The target was a gliding motility-associated C-terminal domain-containing protein from Mucilaginibacter.

Target sequence: FNNLYYPESLSEPSPYIALNEDGISVNRGLSPNGDGINDILMIKGITRYPDNKLMIMSRSGELVYEIKGYDNSNKVFDGHSNKTGAMQLPGTYFYSLDYSANGIAKHKTGFIVLKY

Starting nanobody, numbered sequentially: EVQLQESGGGLVQAGGSLRLSCAASGSISNFIFAGWYRQAPGKQREVVAVISSDGQIFYVDSVKGRFTISRDNAKNTVYLQMNSLKPEDTAVYYCNVLPRNDPDYGEWGKGTLVTVSS

Every structure and effect on binding described here was a computational prediction, not a measurement.

The first step combined Ser53→Trp, Asp54→Trp and Phe58→Tyr in CDR2 with Tyr105→Gly in CDR3. Ser53 had hydrogen-bonded to target His107 and Asp54 to target Thr109. Phe58 had rested on target Thr92, Phe94 and Phe111, while Tyr105 grazed target Gly61 and Glu62. In this variant, predicted recognition of the target was poorer, and the starting design remained the parent. No reliable pose emerged. Two bulky rings replacing small hydrogen-bonding side chains may have crowded the interface.

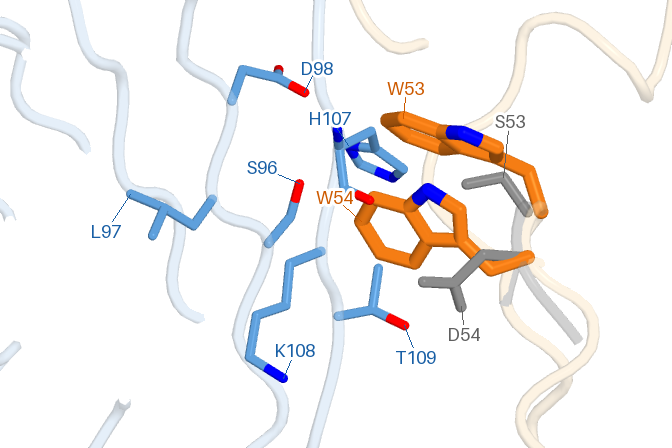
Asp54→Trp and Ser53→Trp overlaid on the parent's pose near target His107 and Thr109, with old side chains gray, new ones orange and target residues blue. In every panel, a dashed line is a polar contact in that particular model; the text counts only contacts that most of the models share.

The next step put Phe58→Tyr, at the same aromatic patch, with Ala34→Asn in CDR1 and Gly106→Pro in CDR3. Neither Ala34 nor Gly106 had steadily touched the target. The combination greatly improved modelled binding and became the parent. Tyr58 kept the old ring's partners, Asn34 made no steady contact, and Pro106 brushed target Met57, Gly61 and Leu63. The pose shifted: framework Val47 gained a backbone-to-backbone hydrogen bond with target Arg59 and contact with target Phe94, and framework Trp108 reached target Gly61. Proline may have stiffened CDR3, but no mutation could be credited individually.

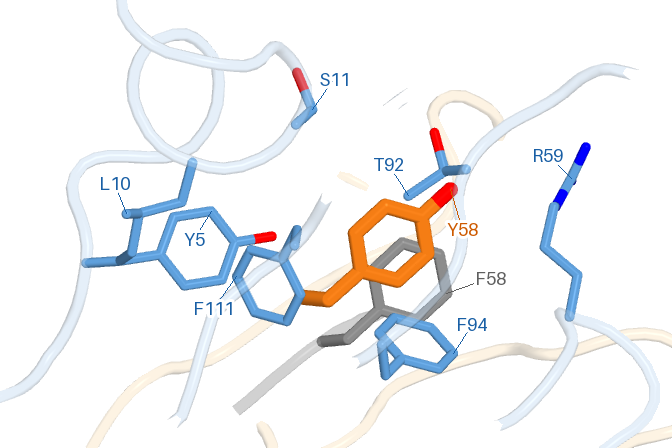
Phe58→Tyr beside target Thr92, Phe94 and Phe111.

Gly55→Trp, Tyr58→Ile and Arg100→Ile followed. Gly55 in CDR2 had no steady partner, Tyr58 covered the aromatic patch, and Arg100 in CDR3 formed a salt bridge with target Asp98 and a hydrogen bond with target His107. Our screen predicted much weaker binding, and the parent was kept. The variant could not be placed confidently; losing both a ring and a charge pair was a plausible cause.

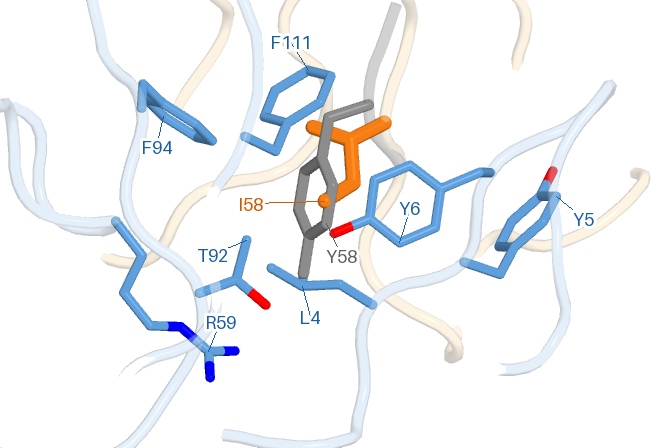
Tyr58→Ile with target Thr92, Phe94 and Phe111.

Next came Phe33→Lys, Ser52→Thr, Gly55→Leu and Asp104→Ile. Phe33 in CDR1 had lain against target Met57, Phe94, Tyr95 and Thr109, and Ser52 in CDR2 had hydrogen-bonded to that threonine. Gly55 had no partner, and Asp104 in CDR3 sat near the like-charged target Glu66. Predicted recognition was far poorer, with no trustworthy pose, and the variant was dropped. Lysine's charge probably suited the largely hydrophobic site badly, though the other mutations could have contributed.

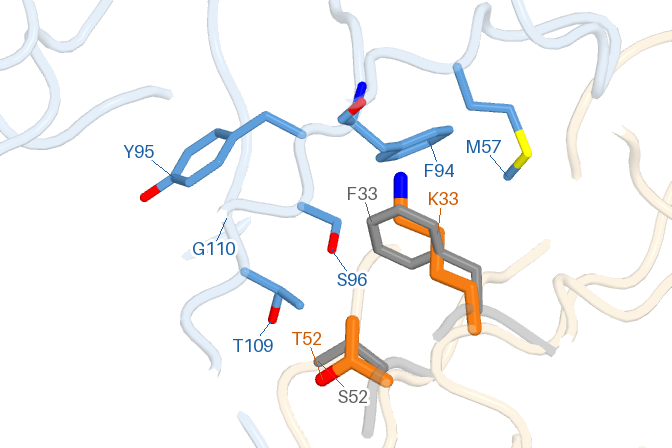
Phe33→Lys and Ser52→Thr superimposed on the parent's pose near target Met57, Phe94 and Thr109.

Another step combined Phe33→Trp, Ser52→Ile, Asp54→Gln and Tyr58→Trp, changing both rings on target Phe94 and both hydrogen-bonding partners of target Thr109. The set severely impaired computed binding and was discarded. In a shifted pose, Trp33 left target Tyr95 and Thr109 for the loop around target Arg59, and Trp58 lost target Thr92 and Phe111. Ile52 packed on target Phe94 and Thr109 through Phe111, while Gln54 bonded to the backbone of target His107. Framework Tyr37 gained hydrogen bonds, but Val47 lost its backbone bond. The larger side chains seemed to have displaced the nanobody.

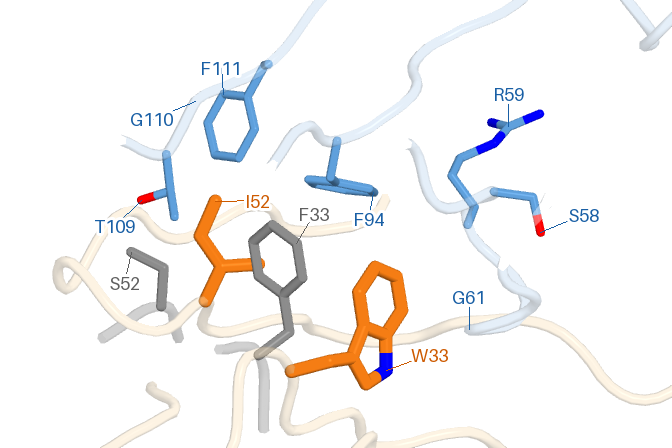
Phe33→Trp and Ser52→Ile among target Arg59, Phe94, Thr109 and Phe111.

Gln56→Asn shortened a CDR2 side chain that had leaned on target Phe111. The screen predicted essentially unchanged binding, so the parent stayed. Asn56 hydrogen-bonded to target Thr109, including its backbone, perhaps an even trade for the lost packing.

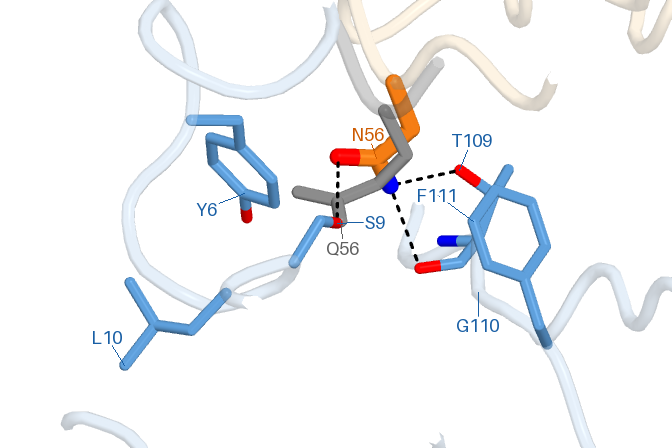
Gln56→Asn near target Thr109 and Phe111.

Gln56→Tyr put a ring in place of that same neighbor of target Phe111. Modelled recognition was much poorer, and the mutation was not kept. Tyr56 lay against target Thr109 instead. Asparagine had also left target Phe111, so the likelier problem was bulk without compensating hydrogen bonds.

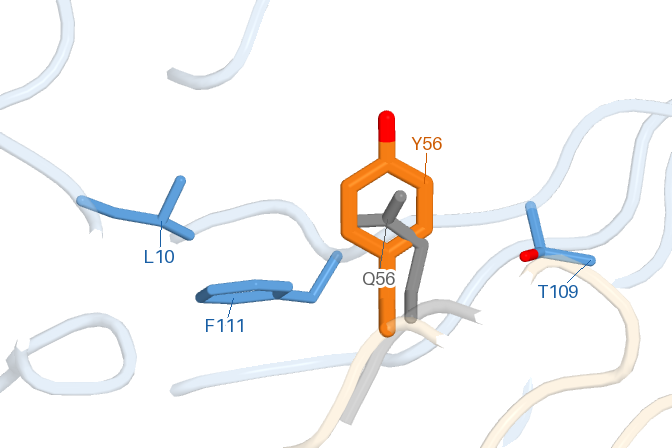
Gln56→Tyr near target Leu10, Thr109 and Phe111.

Tyr58→Phe was then joined by Leu98→Ile, Pro99→Leu and Arg100→Ser in CDR3. Tyr58 occupied the aromatic patch, Leu98 touched target Met55 and Met57, Pro99 had no steady contact, and Arg100 held target Asp98 and His107. Together they sharply reduced predicted binding and were set aside. Phe58 kept its partners, Ile98 retained only target Met57, and neither Leu99 nor Ser100 engaged steadily. The pose moved, pairing binder Asp104 with target Lys83 and separating binder Trp108 from target Gly61. Losing the arginine's contacts was the most evident explanation, though not an isolated one.

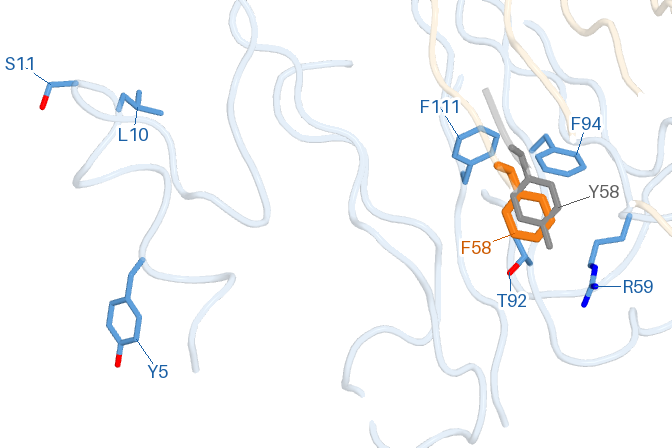
Tyr58→Phe beside target Thr92, Phe94 and Phe111.

Asp54→Asn, Tyr58→Asp and Arg100→Asn altered the binder's links to target Thr109, the aromatic patch and target Asp98, respectively. Our screen predicted a large loss of binding, and the parent stood. No convincing pose formed. A carboxylate facing phenylalanines and a broken salt bridge were both likely liabilities.

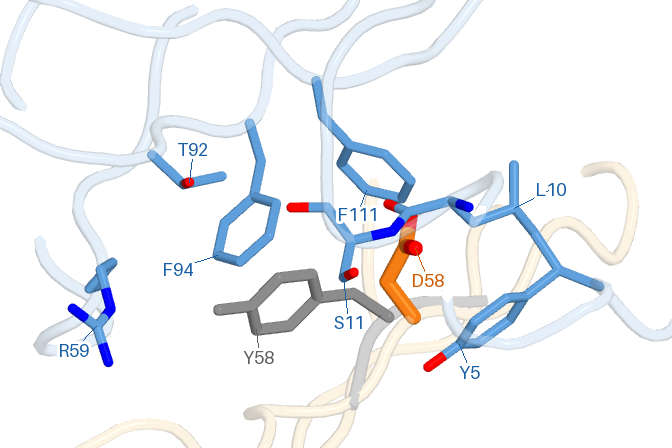
Tyr58→Asp laid onto the parent's pose near target Phe94 and Phe111.

The following step made Phe33→Arg, Ser53→Pro and Gly55→Asn. Phe33 had nestled against target Met57, Phe94 and Tyr95, Ser53 by now only grazed target Thr109, and Gly55 had no partner. Predicted recognition fell steeply, and the variant, which lacked a dependable pose, was dropped. A charge again faced hydrophobic residues, and proline may also have distorted CDR2.

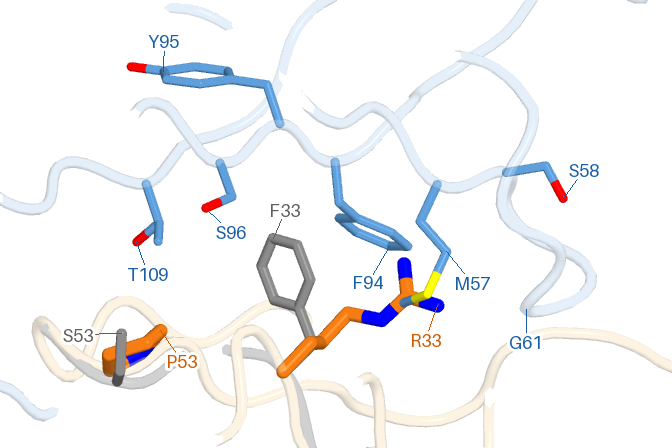
Phe33→Arg and Ser53→Pro placed on the parent's pose near target Met57, Phe94 and Thr109.

Ser52→Trp, Ser53→Leu, Gly55→Ala and Tyr59→Leu all lay in CDR2. Ser52 had bonded to target Thr109 and Ser53 had brushed it; the other two had no steady contacts. The mutations greatly impaired modelled binding and were not carried forward. The pose was unresolved, but tryptophan may have been too large for position 52.

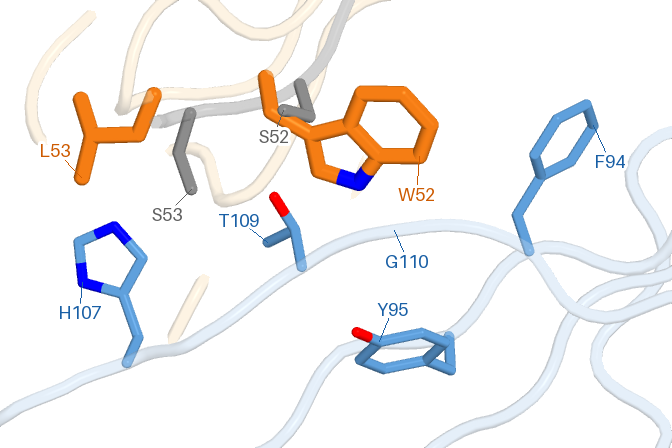
Ser52→Trp and Ser53→Leu near target Phe94, His107 and Thr109.

Ser52→Arg and Tyr58→Ile came with Asn96→Gly in CDR3. The old residues had, in turn, bonded to target Thr109, covered the aromatic patch, and skimmed target Met57 and Gly61. Binding was predicted to weaken greatly, leaving the parent in place. With no reliable pose, crowding at 52 and the missing ring at 58 were only conjectures.

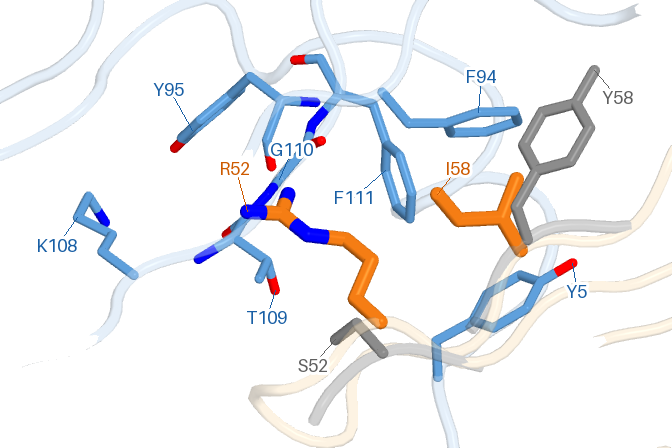
Tyr58→Ile and Ser52→Arg overlaid on the parent's pose near target Phe94, Thr109 and Phe111.

Asp104→Gly removed the CDR3 carboxylate that had sat close to target Glu66. In this variant, predicted recognition was better, and it became the parent. The Gly104 backbone hydrogen-bonded to target Glu66, and the backbone of binder Asn101 gained a bond to target Lys53. Relieving the repulsion probably let a more flexible loop settle closer.

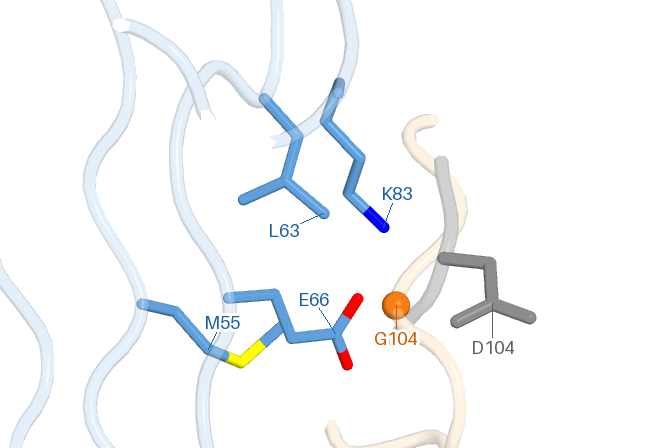
Asp104→Gly near target Met55, Leu63, Glu66 and Lys83.

Gln56→Asn was repeated on this parent, where the glutamine only brushed target Thr109. It did not appreciably move computed binding and was not adopted. Asn56 again hydrogen-bonded to that threonine, while binder Trp108 lost contact with target Ser60. The added bonds apparently brought no net benefit.

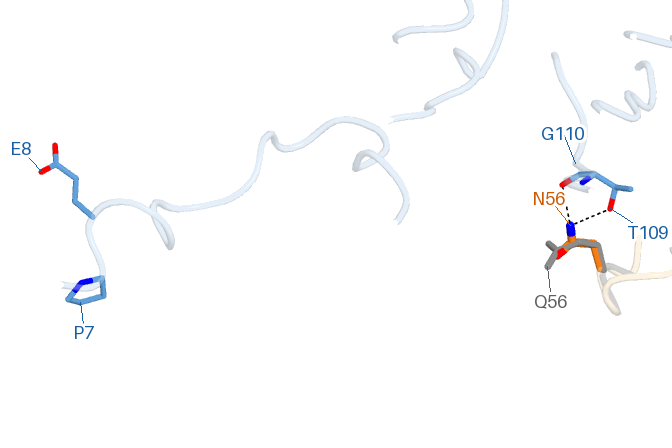
Gln56→Asn beside target Thr109 and Gly110.

Gly104→Met replaced the residue whose backbone bonded to target Glu66. The screen predicted weaker binding, so glycine stayed. Met104 packed against target Met55, but the backbone bonds from binder positions 104 and 101 disappeared. Since methionine was also uncharged, glycine's smallness or flexibility seemed to matter beyond charge removal.

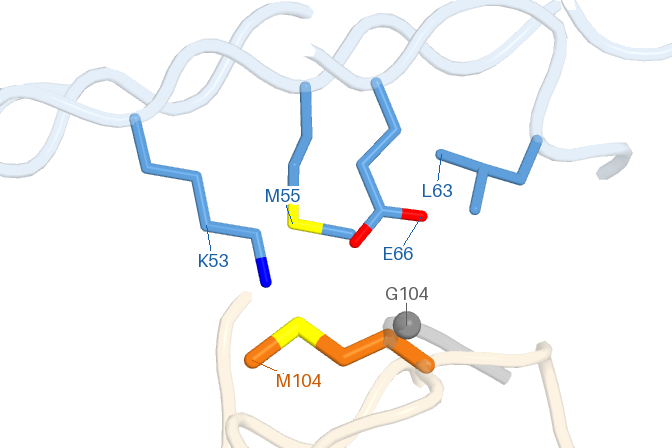
Gly104→Met among target Lys53, Met55 and Glu66.

Ile32→Val in CDR1 was combined with Ser52→Gly, Gln56→Asn and Pro99→Phe. Ile32 had touched target Met55 and Ser96, Ser52 had bonded to target Thr109, Gln56 had grazed it, and Pro99 had no steady partner. Predicted recognition was better, and the variant became the parent. Val32 kept target Met55, which Phe99 brushed, while Gly52 and Asn56 only skimmed target Thr109. Tyr58 gained hydrogen bonds to that threonine and framework Arg45 to the backbone of target Ser60, although binder Pro106 and Trp108 lost some packing. Trimming CDR2 may have made room for the tyrosine, but the mutations' contributions were not separated.

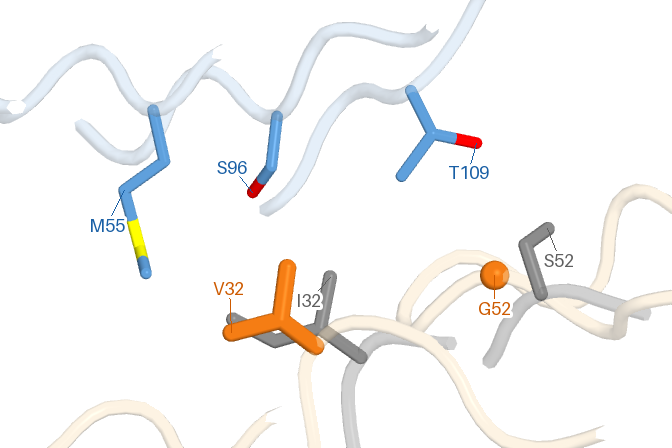
Ile32→Val and Ser52→Gly with target Met55, Ser96 and Thr109.

This design was the best overall, with a confidently modelled interface and far better predicted binding than the start.

Final sequence: EVQLQESGGGLVQAGGSLRLSCAASGSISNFVFNGWYRQAPGKQREVVAVIGSDGNIYYVDSVKGRFTISRDNAKNTVYLQMNSLKPEDTAVYYCNVLFRNDPGYPEWGKGTLVTVSS

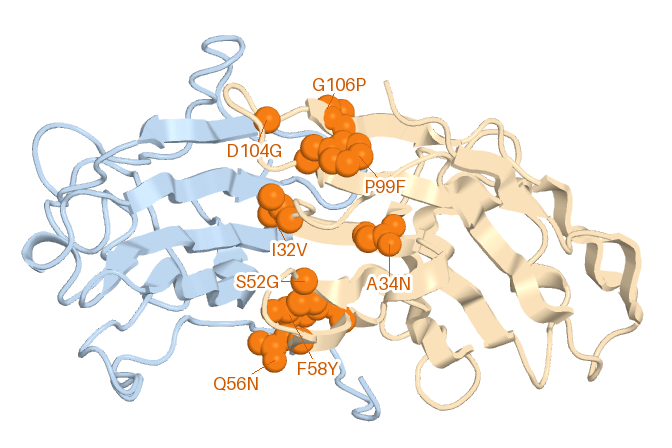
The final complex, with the target pale blue, the binder pale orange and side chains differing from the start as orange spheres.

The predictions favored phenylalanine at binder position 33 and tyrosine at 58, both against target Phe94, with Asp54 and Tyr58 hydrogen-bonding to target Thr109. Hydrophobic Val32 and Leu98 covered target Met55, and framework residues 37 and 45–47 held the target's Arg59–Gly61 loop. In CDR3, they favored Arg100 opposite target Asp98, Asp102 opposite target Lys53 and Lys68, and glycine at 104 beside target Glu66. They disfavored aspartate or methionine at 104 and tyrosine at 56. On the less direct evidence of combined mutations, they also argued against bulk at 52–55, a charge at 33, losing the ring at 58 and replacing Arg100.